# Design review: a minibinder against SecB

The target was the preprotein translocase subunit SecB from Shewanella sp. c952: MDRAGGNWNPQINLDLQTGVTELSPEIQEVVLTVTVSAKQGEKTAFLVEVKQAGVFLLRNLSEEDTKRAFGAICPNVLFPYARAQVSHLVTQGGFPQLLLPPVNFDALFAANANQSSPDAPGNPQPN

The starting design was a 93-residue minibinder: EITAKLYNKNSILIFFKEEDGGSKTYRFAFLDPNGEVRSVKVKGKKKISVELVRNAIRDFLKKNPELKISFTVEKLSDDFIKATFDVLYEQKV

The two are predicted to dock like this:
């Protein structure tokens, strides 16, 4: 008869949200919010939320390259720092180490660009 | 040409432990402005309220006035309280 072995087998839920705030035409604040929860059975063992941010200066970029910077490059720069902080907090909370998997922001950006690509036919509507 | 200044705006770790006799312990951890992880422990005999958590964190910050941290506390569900610490920690790149 197997009683309660001290096994650690949580269900990990990961949520990623990216926010961009224009500070000036060339300066943007990009915030990557990483939320991780761990459930074991019906109980939540922990919740971690990290807001990793950066102020980015973009110069001499085409409009297309600027969109790619905010959609992929900036989040790619921010994520390793957010991942490190999540791991640090989880370990300091007394839980086994949690290393988030890599995230392919380039793929996420490419998928979004294919989904929203309206023409600009001289219509006063948004581009 | 892309240059950046990186920082952490907040960090939150919440966990709880139920002890014998039905008491509960919550720990709210965060990254302080110097990059150190700090935590506030809250223990209650029945239910831990938003007010109890808020007072515990306020007391912690009174004992650590150099931190100069603002915070909010909200109830996410009947069993879950979230504390958010407004912390700016500048990271070297």
């Amino acid at each position: 008869m197997d009683r309660a072995g001290g096994n650690w087998n949580p269900q990990i839920n990961l949520d990623l949200q990216t926010g961009v705030t224009e500070l000036s035409p060339e300066i943007q604040e990009v915030v990557l919010t990483v939320t991780v929860s761990a459930k074991q059975g019906e109980k939540t063992a922990f919740l971690v939320e990290v807001k990793q941010a950066g102020v980015f200066l973009l110069r001499n970029l085409s409009e297309e390259d600027t969109k790619r910077a905010f959609g992929a490059i900036c989040p790619n720069v921010l994520f390793p720092y957010a991942r490190a902080q999540v791991s640090h907090l989880v370990t300091q909370g007394g839980f086994p180490q949690l290393l988030l998997p890599p995230v392919n922001f380039d793929a996420l950006f490419a998928a979004n660009a294919n989904q929203s690509s309206p023409d600009a036919p001289g219509n006063p509507q948004p581009n | 040409e892309i240059t950046a200044k990186l920082y952490n705006k907040n960090s939150i770790l919440i966990f709880f432990k139920e002890e014998d006799g039905g008491s509960k312990t919550y720990r709210f951890a965060f990254l302080d402005p110097n990059g150190e992880v700090r935590s506030v422990k809250v223990k209650g005999k029945k239910k831990i309220s938003v007010e109890l958590v808020r007072n515990a964190i306020r007391d912690f910050l009174k004992k650590n006035p150099e931190l100069k941290i603002s915070f909010t506390v909200e109830k996410l569900s009947d069993d879950f309280i979230k504390a958010t610490f407004d912390v700016l920690y500048e990271q070297k790149v």

The site combined an exposed strand with the helical surface beside it. The binder's first strand ran antiparallel to the target's, making backbone hydrogen bonds from target L47 to R59, while its side chains reached helix residues such as target I73, Y81 and L89.

All structures and binding effects described here were computed, not measured in a laboratory. Each trial was made on the current lead, the best design up to that point, and compared with it. Residues not identified as the target's belong to the binder.

## Trial 1: N8D, N10A, Q91H

N8 grazed the target near Q52, N10 paired with and rested against target K51, and Q91 hydrogen-bonded to target Q52. Introducing the three replacements gave a predicted decline in binding, so the starting design remained the current lead. D8 and H91 both bonded to target Q52, H91 also met target Y81, and A10 kept its predecessor's contacts. These contacts did not explain the decline.

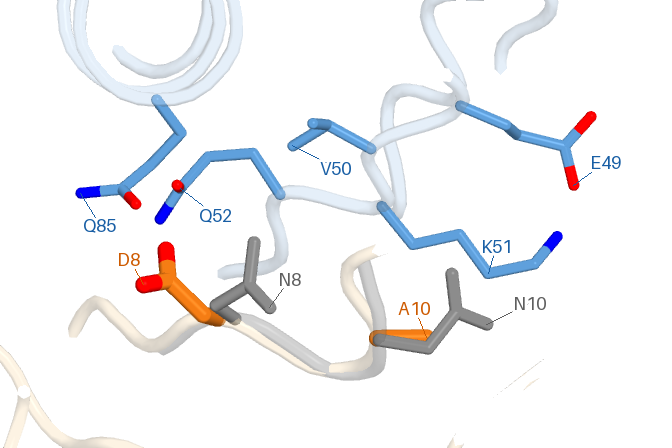
N10A and N8D near target K51, Q52 and Q85, with old side chains in gray, new ones in orange and target residues in blue. Each close-up shows one of several predicted models, with close polar atoms joined by dashes; the description keeps to bonds found in a majority of the models.

## Trial 2: Y7M, N8E, L13I

Y7 lay across target A53, G54 and V55 and hydrogen-bonded to target E29. N8 made only glancing contact, and L13 sat against target F46, V48 and L89. This mutant looked like a large step backward in the predictions and could not be placed reliably. Losing the tyrosine's ring and hydroxyl was one plausible cause.

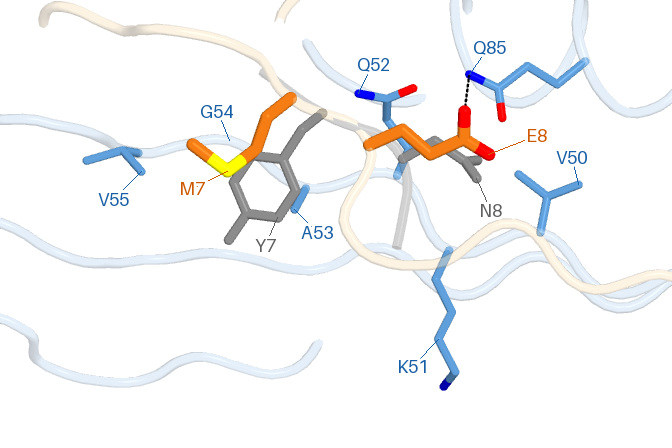
Y7M and N8E beside target V50 through V55 and Q85.

## Trial 3: K82M

K82, on the fifth strand, formed a salt bridge with target E49. Predicted affinity for the K82M variant went down. M82 found no lasting contact, and L13 lost touch with target L89. Methionine has roughly lysine's reach without its charge, suggesting that the charge mattered.

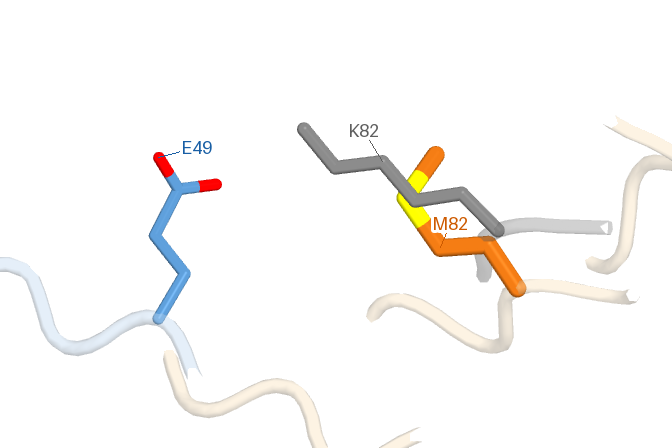
K82M opposite target E49.

## Trial 4: Y7N, K9H, F30K

Y7 and K9 both engaged target E29, the lysine through a salt bridge, while F30 brushed target L89. The combination was predicted to weaken binding sharply, and its pose was uncertain. Shorter side chains may have left target E29 unpartnered, though a charge at position 30 could also have disturbed the fold.

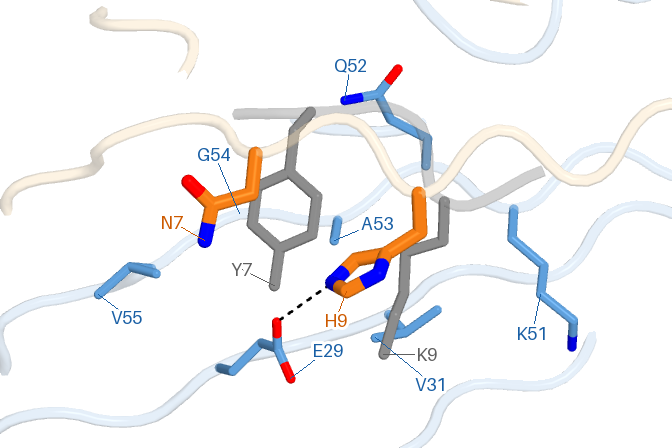
Y7N and K9H near target E29, V31 and A53.

## Trial 5: K5T, I12M, G35Q

K5 paired with the backbone of target V55, I12 paired with and leaned on target E49, and G35 skimmed target H88. The replacements brought a decline in modelled binding. Backbone pairing survived, M12 leaned on target L47 instead, and Q35 stayed marginal. Q91 lost its bond to target Q52, but N8 gained one to target Q85, leaving no clear cause.

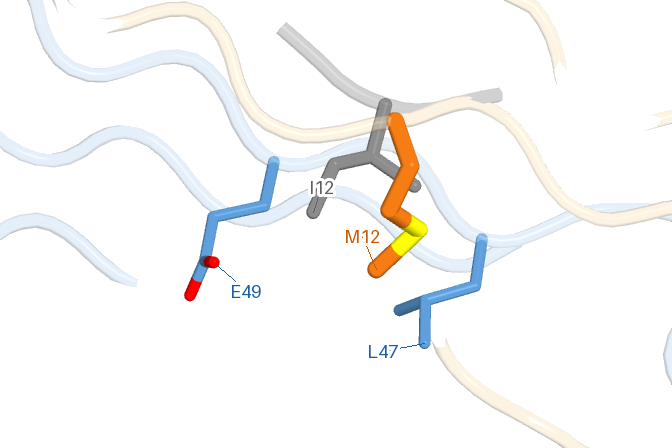
I12M beside target L47 and E49.

## Trial 6: Y7R, I12F, E18R

Y7 covered the target strand around G54, I12 touched target E49, and E18 formed a salt bridge with target K43. The mutant looked far weaker in the predictions, with no dependable binding geometry. R18 would have set like charges together, and the tyrosine was again gone, so either could have contributed.

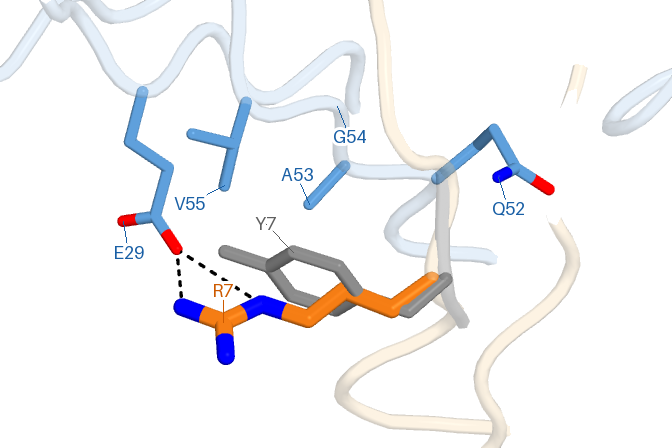
Y7R near target E29 and Q52 through V55.

## Trial 7: T3Y

T3 held target L57 through the backbone alone. Predicted affinity for T3Y fell. The tyrosine kept that pairing and added side-chain contact with target L57, while L13 lost contact with target L89. Threonine favors strands, which may have mattered, but the contacts gave no firm explanation.

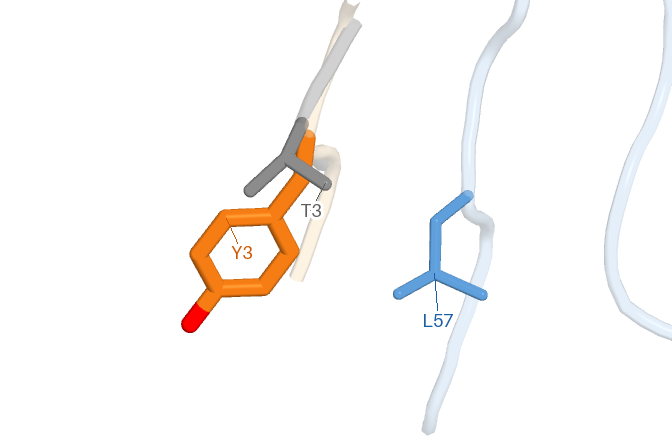
T3Y beside target L57.

## Trial 8: A4F, V37M, K92F

A4 sat against target F56, V37 against target H88, L89 and Q92, and K92 just reached target Y81. In the computational screen, these replacements weakened predicted binding and left the pose in doubt. Crowding was possible, especially with a ring in place of alanine's methyl group.

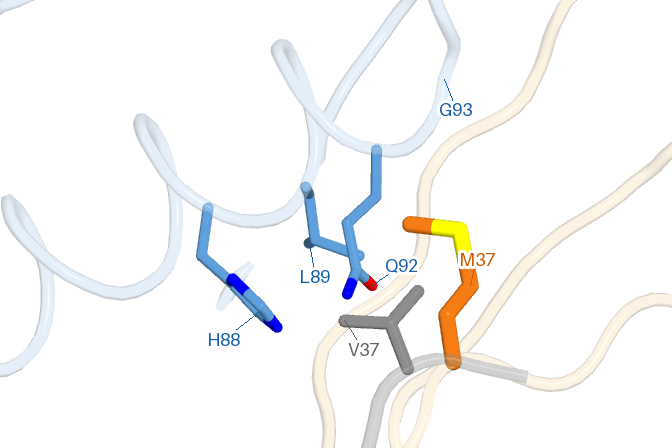
V37M near target H88, L89, Q92 and G93.

## Trial 9: K5V, L6W, I12T

K5 and I12 paired with target V55 and E49, and L6 nestled against the target helix at V77 and Y81. Introducing this set produced a steep predicted decline and no trustworthy complex. Valine and threonine generally suit strands, so tryptophan's bulk was the likelier suspect, though it was not tested alone.

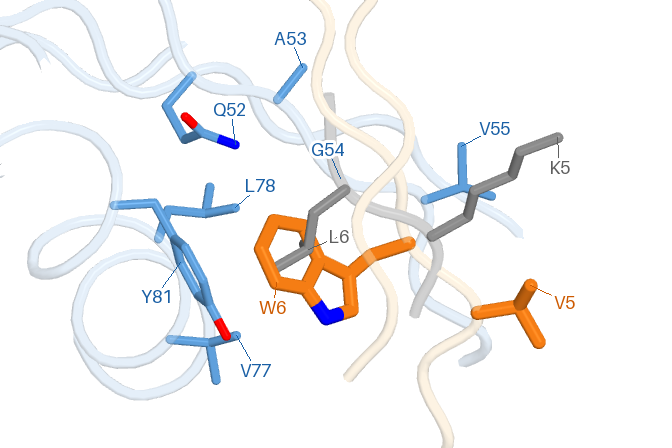
L6W and K5V near target V55, V77, L78 and Y81.

## Trial 10: Y7I, F80I, K82N

Y7 bonded to target E29, F80 rested on target T44 and L47, and K82 bridged to target E49. As modelled, the mutant was a major setback, without a reliable pose. Giving up two aromatic rings and a charge pair together probably removed too much support from the paired strands.

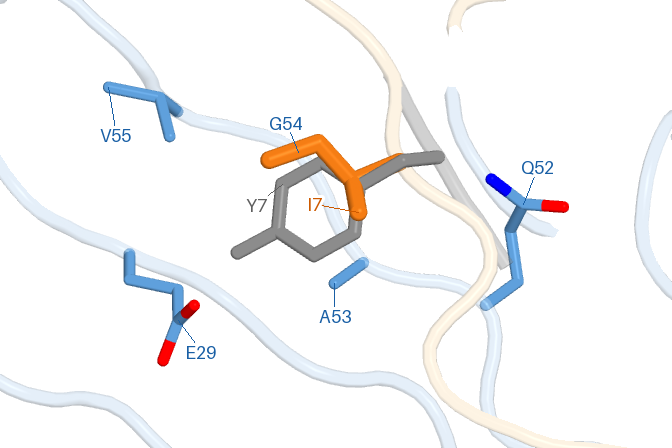
Y7I beside target E29, A53, G54 and V55.

## Trial 11: I12L, F28R, Q91N

I12 leaned on target E49, F28 had no regular target contact, and Q91 bonded to target Q52. Predicted affinity went down. N91 kept its bond and reached target Y81, while R28 stayed uninvolved. L12 retained only backbone pairing and N10 lost its backbone bond to target K51, hinting at a loosened strand.

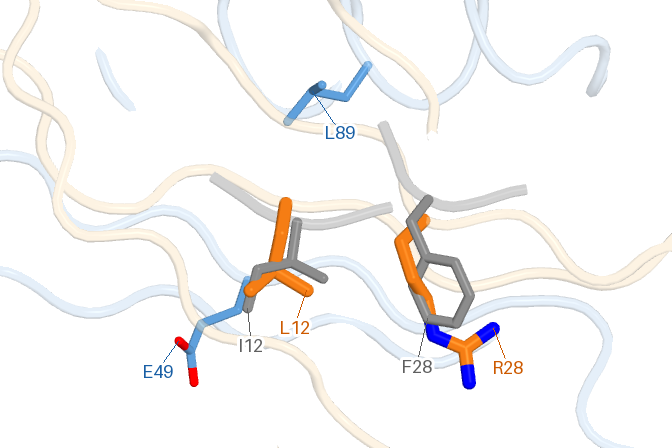
I12L and F28R with target E49 and L89.

## Trial 12: L13M, V37E, K82Y

L13 and V37 both touched the nonpolar patch around target L89, and K82 paired its charge with target E49. The variant was predicted to bind much more weakly and had no well-defined pose. The salt bridge could no longer form, and E37 may have been costly to bury.

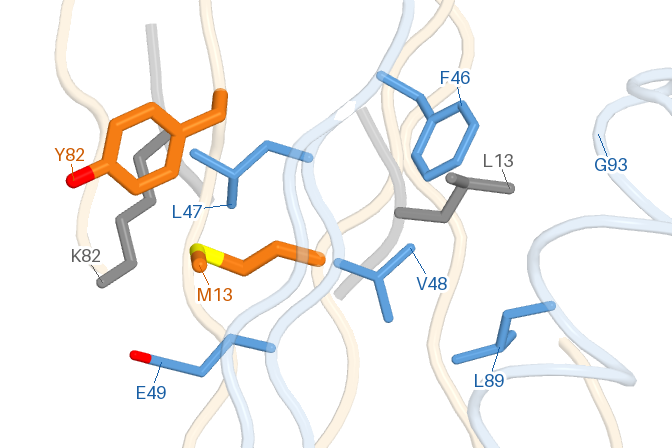
L13M and K82Y near target F46, V48, E49 and L89.

## Trial 13: A29V, L31Y, Q91H

A29 and L31, on the second strand, only grazed target L89 and Q85 respectively, and Q91 bonded to target Q52. Introducing these replacements improved predicted binding, and the variant became the current lead.

Y31 spread across target Q85, H88 and L89 and hydrogen-bonded to that histidine. H91 bonded to target Q52 and Q85 and rested on target Y81, while V29 remained peripheral. Rings with polar atoms plausibly suited this partly polar helix face. No single replacement could take the credit, and Q91H had also appeared in the unsuccessful trial 1.

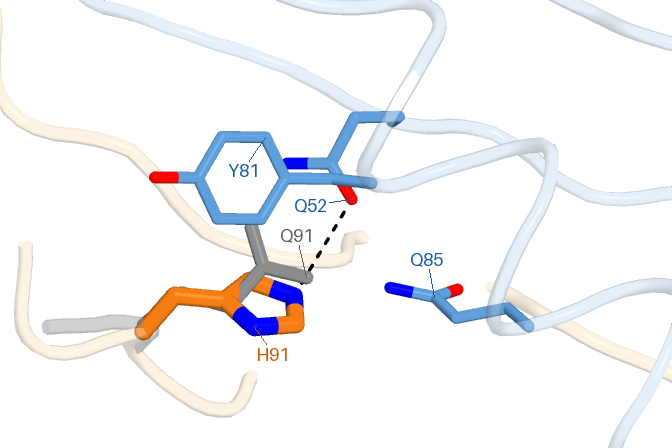
Q91H among target Q52, Y81 and Q85.

## Trial 14: S11R, Y31F, V37D

In the new lead, S11 touched target V50 and bonded to target Q85, Y31 bonded to target H88, and V37 touched target Q92. The mutant looked like a step backward in the predictions and was dropped. F31 kept the ring contacts without the hydrogen bond, and R11 lost the serine's interactions. D37 gained a bond to target H88, apparently without compensating.

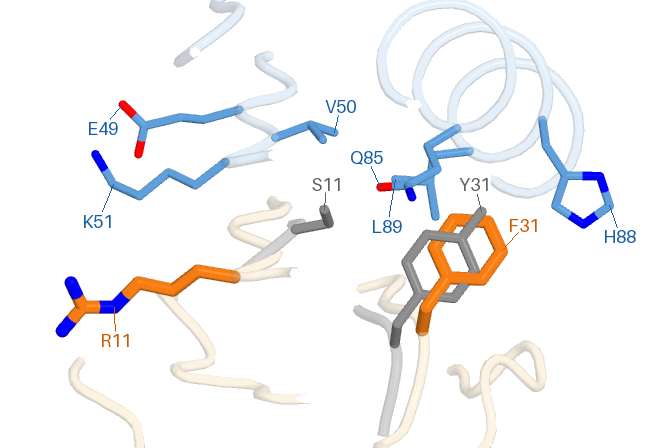
Y31F and S11R near target V50, K51, Q85, H88 and L89.

## Trial 15: K47G

K47 sat in a binder loop with no persistent target contact. Predicted affinity stayed about the same, and the lead was kept. G47 made no lasting contact either, consistent with a position outside the interface.

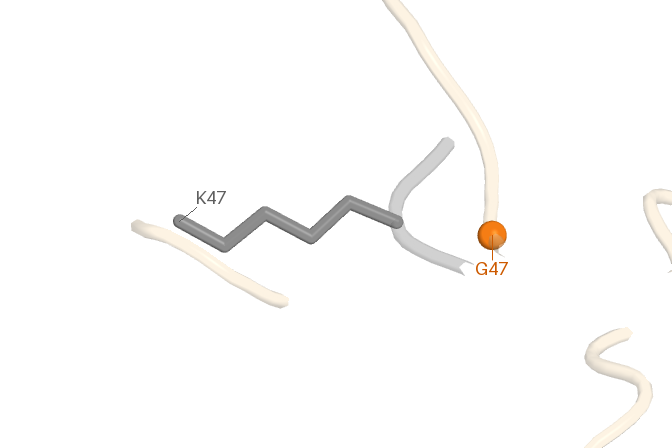
K47G, with the old binder laid onto the new pose and no target residue close enough to draw.

## Trial 16: L13A

L13 pressed against target F46, V48, L89 and V90. Replacing it with alanine was predicted to strengthen binding, and this variant became the current lead.

A13 touched only target V48 and L89, but its neighbors gained. S11 bonded to the backbone of target K51, F16 paired with target A45, and F15 reached target V90. Leucine had probably been too large, holding the strands slightly apart. That would also fit the losses with isoleucine and methionine here, although both came with other replacements.

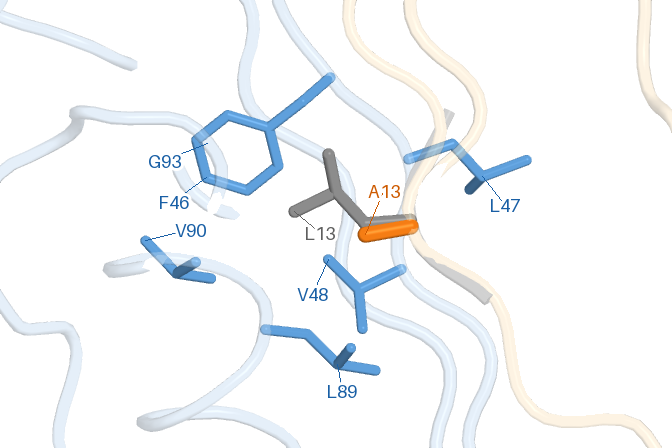
L13A facing target F46, V48, L89 and V90.

## Trial 17: F16P, Y31L, F80A

F16 paired with the backbone of target A45, Y31 covered the target helix around H88, and F80 rested on target T44 and L47. Together the replacements caused a large predicted decline and were discarded. P16, lacking a backbone NH, no longer paired. L31 merely brushed target Q85, and A80 fell out of contact. The lost aromatic packing at 31 and 80 offered a plausible explanation.

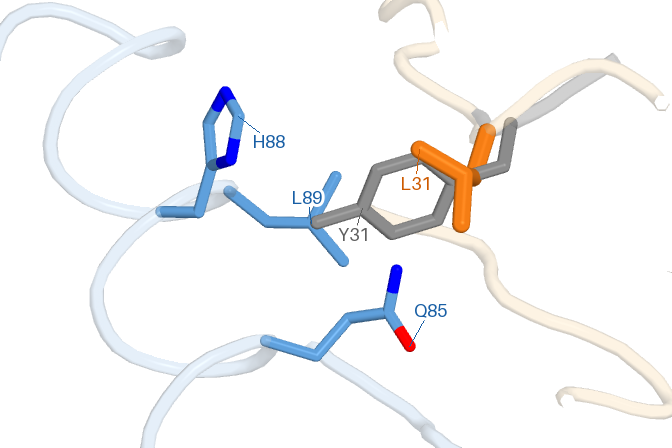
Y31L beside target Q85, H88 and L89.

## Trial 18: N10A, I12A, F16P

N10 lightly touched target E49 and K51, while I12 and F16 paired with the backbone of target E49 and A45. This mutant looked like an improvement in the predictions and became the current lead.

A10 paired with and rested against target K51, A12 kept its backbone bond, and P16 lost its own. K9 and I14 gained packing on target K51 and L47, and N8 bonded to target Q52, although some contacts of Y7, N8 and S11 lapsed. Smaller side chains may have let the strand settle, but N10A had not rescued trial 1, and the contributions could not be separated. Proline's presence here suggested that trial 17 had suffered mainly from its other replacements.

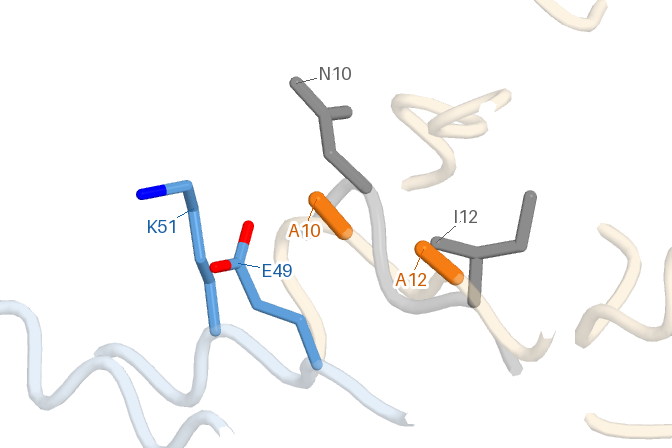
I12A and N10A alongside target E49 and K51.

## Trial 19: K82P

K82 lay against target L47 and bridged to target E49. Predicted affinity for K82P dropped sharply, so the lead stood. P82 made no sustained contact, and the bonds from N8 to target Q52 and Y89 to target Q85 disappeared, despite some gains nearby. Beyond removing the charge, proline probably distorted the fifth strand.

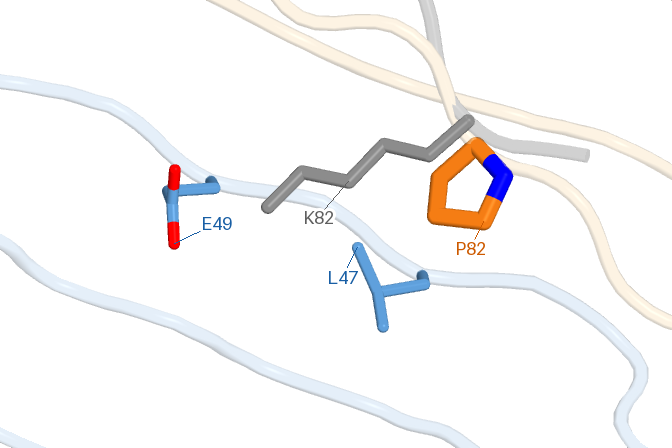
K82P opposite target L47 and E49.

## The best design and what the target wants

The best design came from trial 18 and carried N10A, I12A, L13A, F16P, A29V, L31Y and Q91H: EITAKLYNKASAAIFPKEEDGGSKTYRFVFYDPNGEVRSVKVKGKKKISVELVRNAIRDFLKKNPELKISFTVEKLSDDFIKATFDVLYEHKV

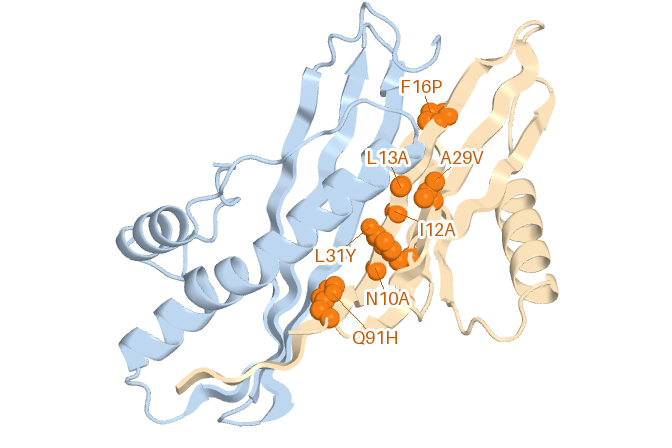
The final complex, with the target in pale blue, the binder in pale orange and side chains that differ from the start as orange spheres.

Its interface was modelled with confidence, and its predicted binding was far better than the starting design's.

The predictions favored a first strand paired along target L47 to R59, with nonpolar I2, A4, L6 and F15 facing the target's hydrophobic surfaces. Position 13 did best small, the only gain traced to one replacement, and alanines at 10 and 12 succeeded as part of a group. Against the helix, the predictions favored rings that could also hydrogen-bond, Y31 and H91, again with shared credit.

Position 82 called for a positive side chain opposite target E49. Y7 and K9 at target E29, E18 at target K43, and F80 on target T44 and L47 also looked worth keeping. Every variant that replaced one of these fared much worse in the predictions, though always with other changes present.

The predictions argued against tyrosine at 3, proline at 82 and, less conclusively, added bulk at 4 and 6. They favored side chains that fitted their space and let the strand lie close, even where a larger one touched more of the target.